Engineer: The target is a bacterial GIY-YIG nuclease family protein: MTETRLEGPFRLTVDEIDSAIGAKTAGTFAIGHVDHLGRFVVQHVGRSDSDLRAQLRNKIGAEPYFKHLCFGTPKEAFEKECELFHAFQPPGNFLHPERPPGTDWKCPCCLVMSFRR

The starting nanobody, numbered sequentially along its chain, is: EVQLVESGGGVVQPGGSLRLSCAASGFTISDYAMYWYRQAAGIERELIASILSDGSTYYVDSVKGRFTISRDNSENTMYLQMNSLRAEDTGLYYCAKPHENFIDVNEPDEDDSLVWGQGTLVTVSS

This is the structural model for those sequences.
Amino acid sequence: MTETRLEGPFRLTVDEIDSAIGAKTAGTFAIGHVDHLGRFVVQHVGRSDSDLRAQLRNKIGAEPYFKHLCFGTPKEAFEKECELFHAFQPPGNFLHPERPPGTDWKCPCCLVMSFRR
Amino acid sequence: EVQLVESGGGVVQPGGSLRLSCAASGFTISDYAMYWYRQAAGIERELIASILSDGSTYYVDSVKGRFTISRDNSENTMYLQMNSLRAEDTGLYYCAKPHENFIDVNEPDEDDSLVWGQGTLVTVSS
């Protein structure tokens, strides 16, 4: 049994997004549906480095529910996104989460070999 | 201590009705998804109905329209009203709940650990 440790589920609607997330903030989300057993089926994970509400609003219609967690920094949101990607292997995520250009952030779940230059 | 105790099973003729009860203790039933499963002889248990914390319900096709799942939060009890019973409805009926609310899964068919009652026997026989 795997836990996201995110808040939710909430319906993926403008009213629920705005009620759950009070300010512009970095954060991590999962979207999905609730099955007939009441389980949250993770379909896609993602993050926002600056405005989690806006990112979730762009997802309205893709899945009926979301879970989220806000963070004080984009690095924390990236690291959480990586954890969820590895733990759930969501069918809506084709590629590993990307760090912003110019950062040296590392996925906490991968072993990444650096090539010397 | 979490317990689920089923009652209300018995012998009934085809076309008859029964109401099963699932008395819960040690937790609040309205906080959880709750389930009815049945087990016919020689067959694994199958989910037949669920009621979610928001009141949404699900039924397998073979019971849809004949069975109604409900709960009474003041009595902390879930019910299964079974109408138009058929011989194929004979079996042990179990109530169940998940160990935790809002369990996250990556596939809808993953097995979960459930908390089970002891079962109540329903026999549909002439």

Analyst: Every structure and binding effect discussed here is computed, not measured.

Engineer: What does I103Y do in the binder's CDR3?

Analyst: Predicted affinity falls. I103 rests against target M1 and shares a backbone hydrogen bond with target F40. The mutant cannot be placed reliably on the target, so its contacts offer no explanation. The parent sequence stays.

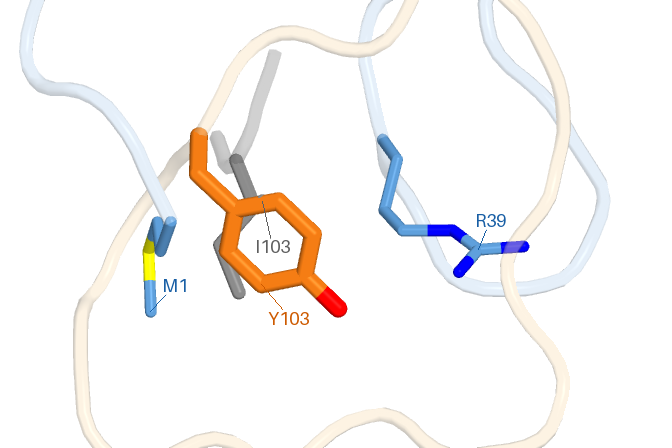
I103Y beside target M1 and R39, with the old side chain gray, the new one orange and target residues blue. In every panel, a dashed line is a polar contact in that particular model; only those that persist from model to model count as bonds in the text.

Engineer: What about D104E, next door?

Analyst: Predicted affinity rises sharply, and this becomes the parent sequence. Glutamate keeps aspartate's hydrogen bond to target T4, salt bridge to K67 and packing against F88, and also reaches V42. Binder F102 gains contacts with target V34 and G38, while binder P108 and E110 lose theirs. The extra methylene probably lets the loop settle better without sacrificing the charge pair.

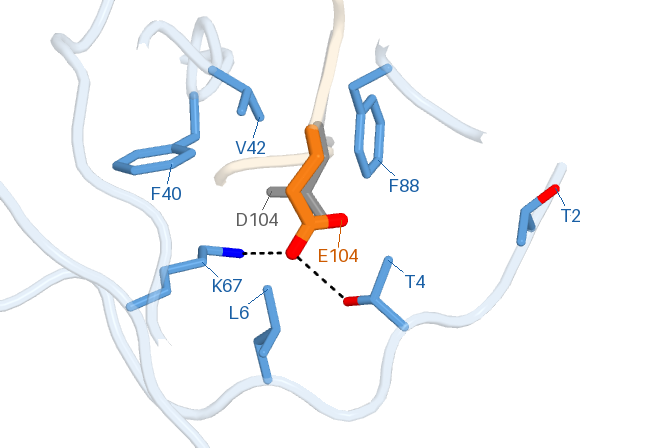
D104E among target T4, V42, K67 and F88.

Engineer: How does I103Y/P108G/S113Y fare on that background?

Analyst: Predicted affinity is higher, and all three CDR3 substitutions carry forward. Y103 keeps isoleucine's contacts, G108 stays clear of the target, and Y113 newly meets target M1. Binder D109 gains a backbone hydrogen bond to target R39, while binder N106 loses its bond to target F88. Since I103Y alone is unfavorable in the starting sequence, its companions or the new background may matter.

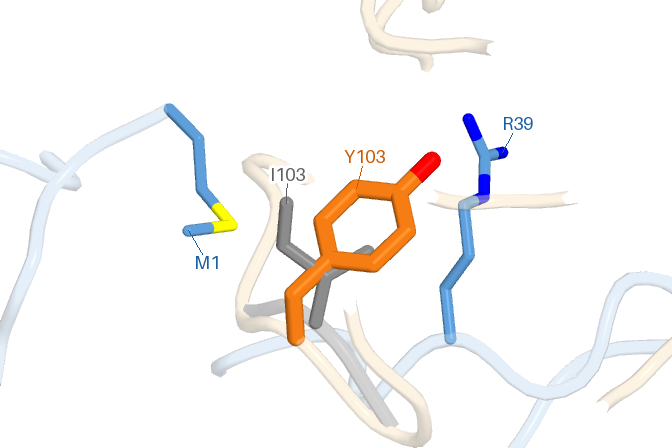
I103Y with target M1 and R39.

Engineer: And F102P/Y103F/E104D/N106S?

Analyst: Predicted affinity falls steeply, with no dependable binding geometry. In the parent sequence, F102 lies against target P9 and V34, and its backbone bonds to G38 and K67. Proline lacks both the aromatic ring and the amide hydrogen, which may disrupt that arrangement. The mutant also undoes the favorable D104E.

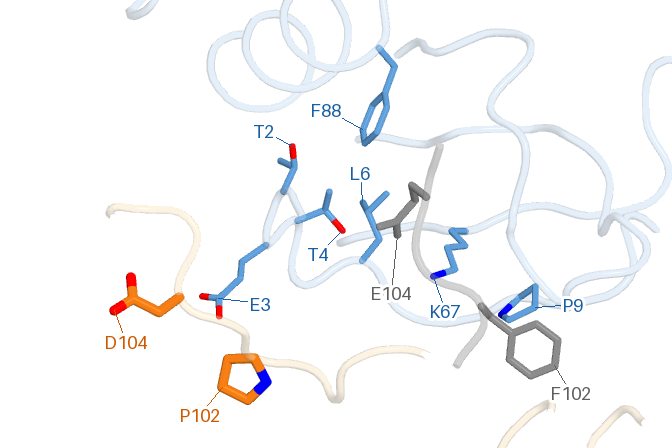
E104D and F102P laid onto the parent's pose, near target T4, P9, K67 and F88.

Engineer: What happens with F102G/N106P/E107P?

Analyst: Predicted affinity is much lower. G102 keeps the backbone bonds but has no ring to cover target P9 and V34. P106 still meets target F88. Binder position 107 trades contacts with target V41 and Q43 for a faint touch on A87 and F88. Lost packing is a plausible cause, though no substitution is isolated.

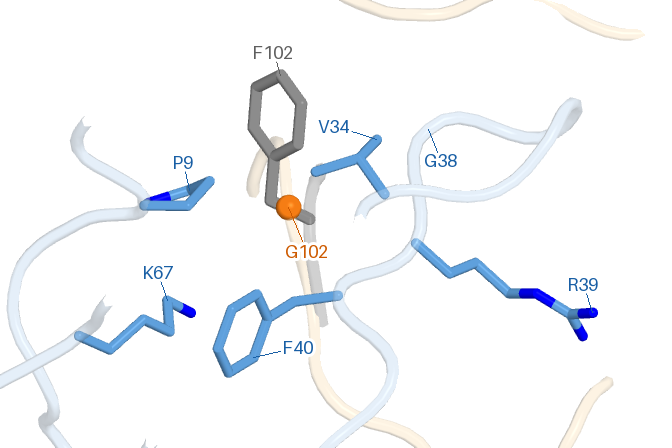
F102G near target P9, V34, G38 and K67.

Engineer: What about Y35F/Y103F/Y113T?

Analyst: It gives a large fall in predicted affinity and no trustworthy pose. Y35, in CDR1, packs against target L37 and hydrogen-bonds to its backbone, while binder Y103 and Y113 contact target M1. Phenylalanine lacks the hydroxyl for that bond, and threonine offers much less surface than tyrosine. Either loss could contribute.

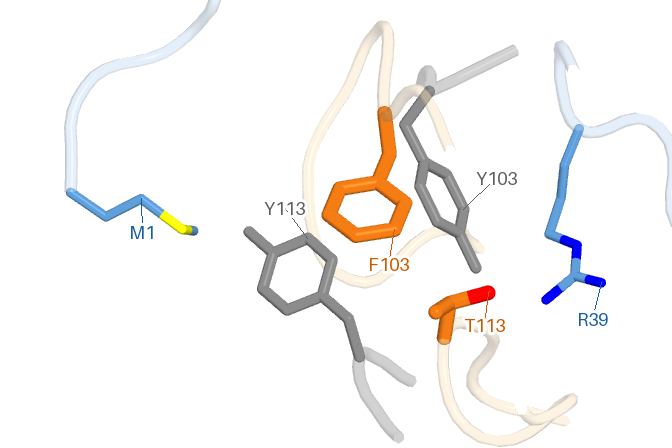
Y103F and Y113T beside target M1 and R39.

Engineer: How does S53T/H99E/E107P/E110T compare?

Analyst: Predicted affinity rises, making this the parent sequence. P107 gives up glutamate's hydrogen bond to target Q43, but keeps V41 and adds P91, nonpolar partners that may suit its ring. E99 just grazes target M1, and neither T53 in CDR2 nor T110 makes a lasting contact. Proline shows the clearest change, but the gain belongs to the set.

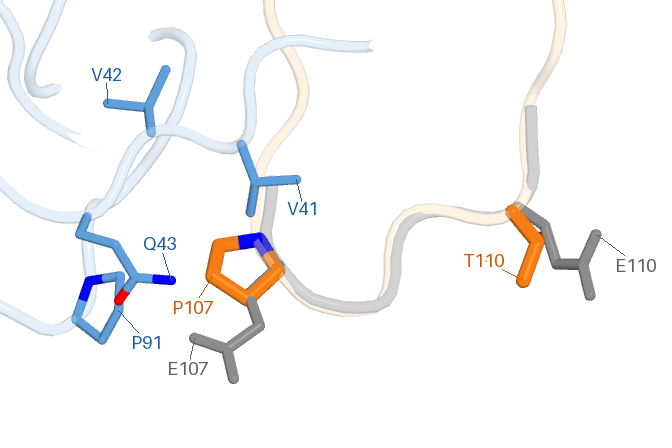
E107P and E110T with target V41, Q43 and P91.

Engineer: And S56G/N106P/D109S?

Analyst: Predicted affinity is about unchanged, so the parent sequence stays. Position 56 in CDR2 has no stable contact either way. P106 packs against target F88 as asparagine does, and S109 keeps the bond to target R39, which uses the binder's backbone. Binder D112 loses its salt bridge to that arginine, with no evident net cost.

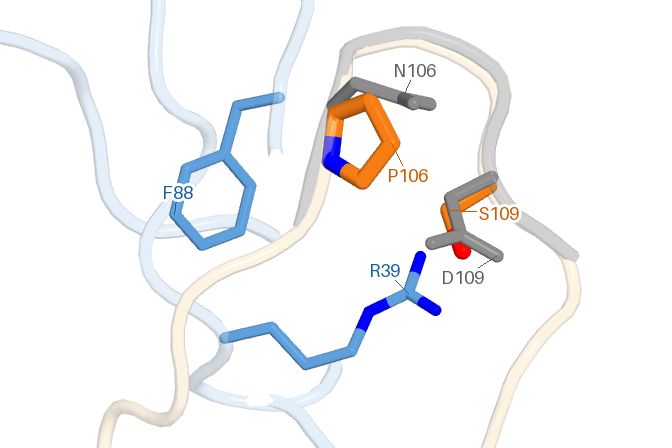
N106P and D109S near target R39 and F88.

Engineer: What does Y58H/F102Y/P107A/Y113R do?

Analyst: Predicted affinity falls a long way. H58 in CDR2 still meets target H36, and Y102 preserves phenylalanine's contacts. However, A107 loses target P91 and only brushes V41. R113 gives up packing and hydrogen bonding with target M1, which binder Y103 also leaves. Thinner packing at these patches may explain the result.

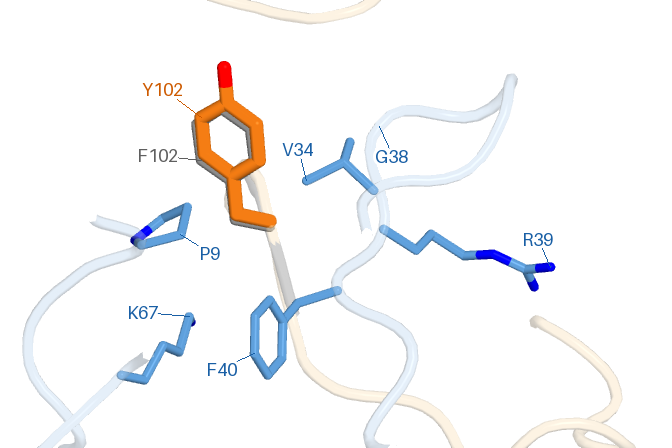
F102Y among target P9, V34, G38 and K67.

Engineer: What about F102Y/E104L/T110Q?

Analyst: Predicted affinity is lower. Y102 again keeps its contacts, and Q110 merely skims target R39. L104 fits against target L6, F40, V42, K67 and F88, but cannot make glutamate's hydrogen bond to T4 or salt bridge to K67. This suggests that the site rewards a charged tip as well as nonpolar packing.

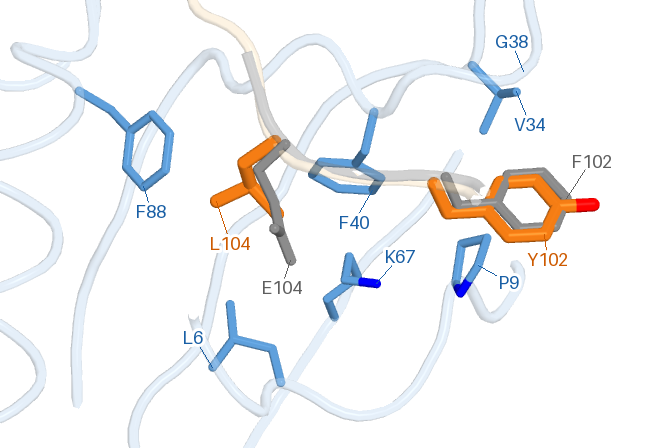
E104L and F102Y with target L6, P9, V34, K67 and F88.

Engineer: And Y103F/E104D/N106S?

Analyst: This mutant has far lower predicted affinity. F103 keeps its backbone bond to target F40 but loses M1 and R39. D104 retains the polar contacts, yet no longer packs against target F40 or V42, and binder F102 comes off target P9 and V34. A new hydrogen bond from S106 to target F88 does not compensate. The pattern fits a need for glutamate's length, though the other substitutions may share the cost.

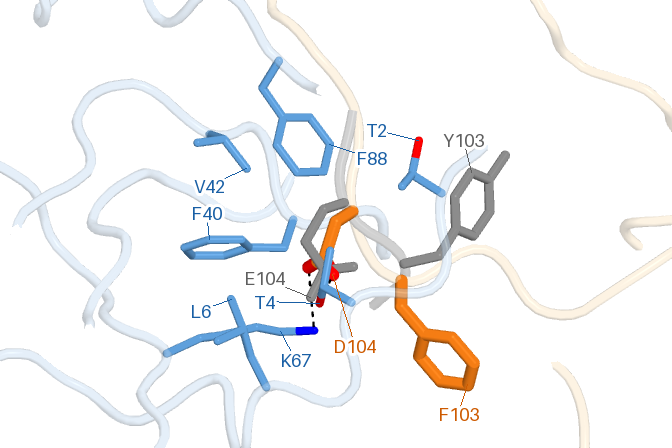
E104D and Y103F near target T4, F40, V42, K67 and F88.

Engineer: How does E100F/Y103D/V105L/Y113I turn out?

Analyst: Predicted affinity falls heavily, and the binding geometry is uncertain. Replacing E100 removes a negative charge near target E3, but the mutant also drops the tyrosines that cover target M1. Binder V105 bonds backbone to backbone with target F40 and V42, a strand-like pairing that may suit beta-branched valine better than leucine. These explanations remain tentative.

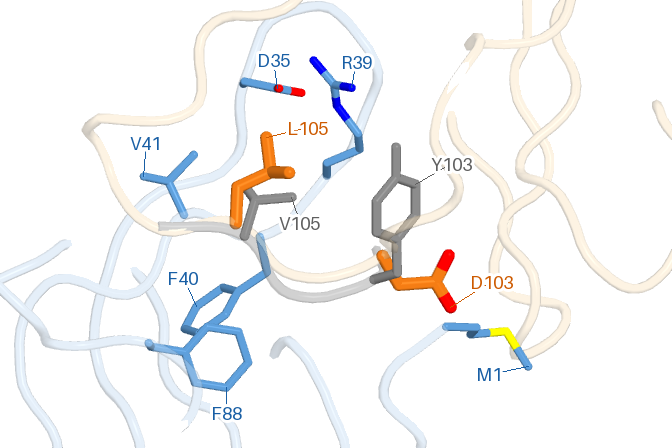
V105L and Y103D beside target M1, R39, F40 and V41.

Engineer: What comes of D111W/D112W/Y113I?

Analyst: Much lower predicted affinity. The tryptophans lie against target M1 and R39, replacing the aspartates' hydrogen bond and salt bridge to R39. I113 touches target M1 without tyrosine's hydrogen bond. Binder F102 also loses target V34 and G38, so the added bulk may displace other parts of the loop.

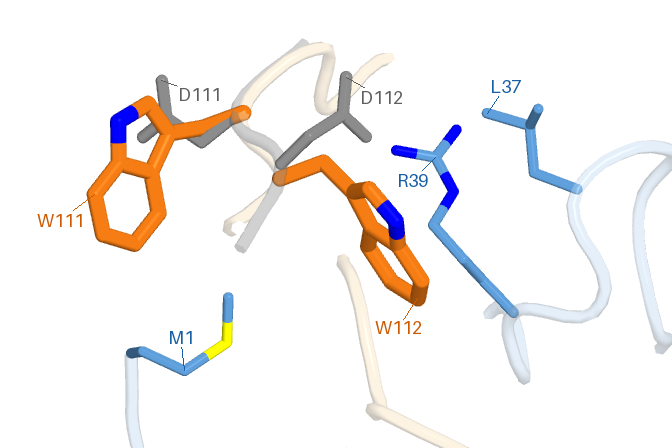
D112W and D111W with target M1, L37 and R39.

Engineer: And D31E/N101P/N106P?

Analyst: Predicted affinity falls sharply. Position 31 in CDR1 stays off the target, P101 loses asparagine's slight touch on target G38, and P106 keeps target F88. Binder F102 loses its packing against target P9 and V34 and its backbone bond to G38. Since N106P is tolerated in another mutant, backbone restriction by P101 is the likelier cause.

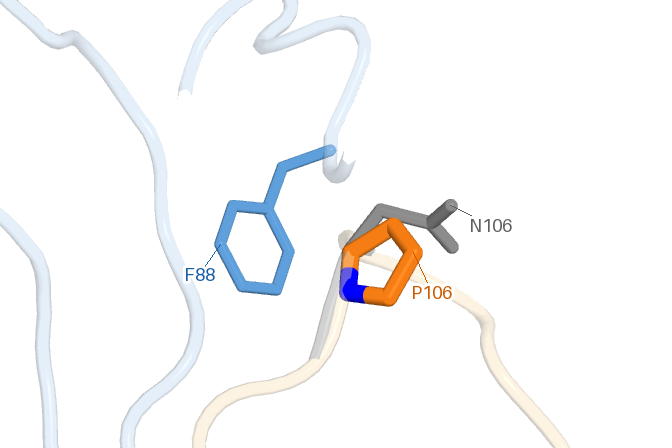
N106P beside target F88.

Engineer: What about N106P/D109S/L114I?

Analyst: Predicted affinity is higher, and this becomes the parent sequence. P106 and S109 preserve the contacts with target F88 and R39, while I114, like leucine, makes no steady contact. Binder T110 gains a backbone bond to target R39 and binder D111 meets target L37, as binder D112 and L52 lose those respective partners. Given the neutral S56G/N106P/D109S, I114 may help indirectly, or S56G may mask a gain. The contacts do not settle it.

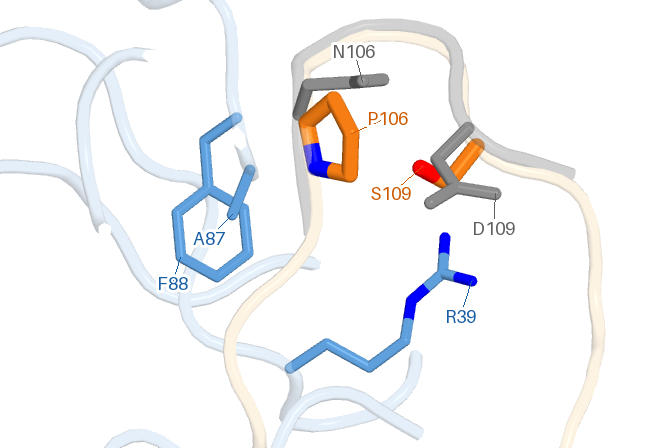
N106P and D109S with target R39, A87 and F88.

Engineer: How does Y103R/T110S/Y113R fare?

Analyst: Predicted affinity holds roughly level, and the parent sequence is kept. Both arginines lose target M1. R103 keeps its backbone bond to target F40 but brings a like charge near R39, which binder S110 now only grazes. Binder D111 and D112 regain a hydrogen bond and a salt bridge to target R39, possibly offsetting those losses.

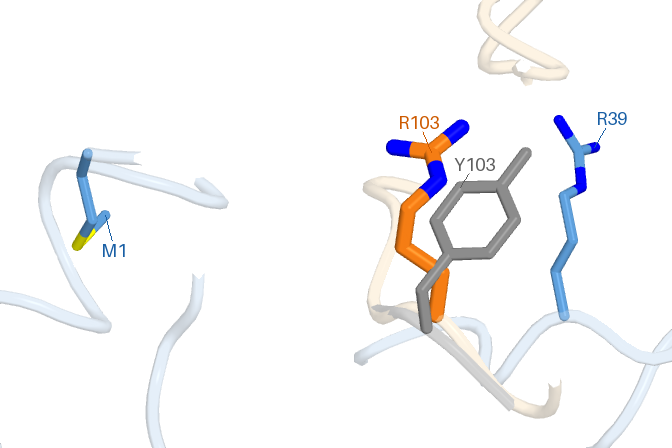
Y103R near target M1 and R39.

Engineer: Which design comes out best overall?

Analyst: The one carrying S53T/H99E/I103Y/D104E/N106P/E107P/P108G/D109S/E110T/S113Y/L114I. Its predicted affinity is far higher than the starting nanobody's, and its interface is modelled with confidence. Its sequence is: EVQLVESGGGVVQPGGSLRLSCAASGFTISDYAMYWYRQAAGIERELIASILTDGSTYYVDSVKGRFTISRDNSENTMYLQMNSLRAEDTGLYYCAKPEENFYEVPPGSTDDYIVWGQGTLVTVSS

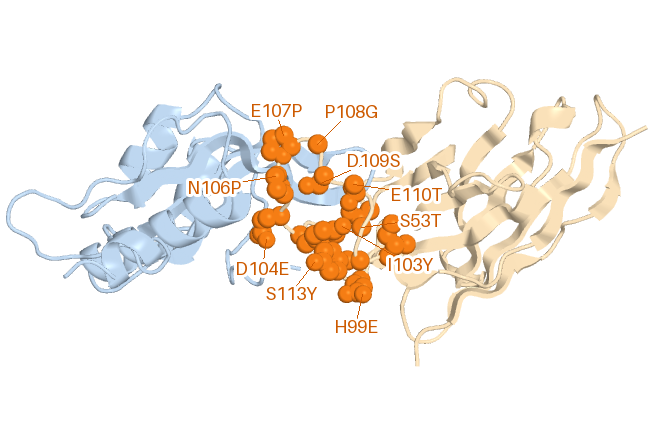
The whole final complex, with the target pale blue, the binder pale orange and side chains that differ from the start as orange spheres.

Engineer: What does this target want from a binder?

Analyst: The predictions favor a CDR3 whose residues 102 to 105 pair their backbone with target G38, F40 and V42. The clearest preference is glutamate at 104, long enough to pack against target V42 while bonding to T4 and K67. Around it, the favored designs have an aromatic ring at 102 over target P9 and V34, valine at 105, and proline at 107 against target V41 and P91. Outside CDR3, binder Y35, L47, S50 and Y58 hold the target's H36 and L37 loop.

Tyrosines at binder 103 and 113 cover target M1, though arginines are tolerated in one combination, and position 106 accepts asparagine or proline. The predictions disfavor shortening or neutralizing 104, proline at 101 or 102, glycine at 102, and tryptophans at 111 and 112. Apart from glutamate over aspartate at 104, these preferences rest on modelled contacts and grouped substitutions, so they are less certain individually.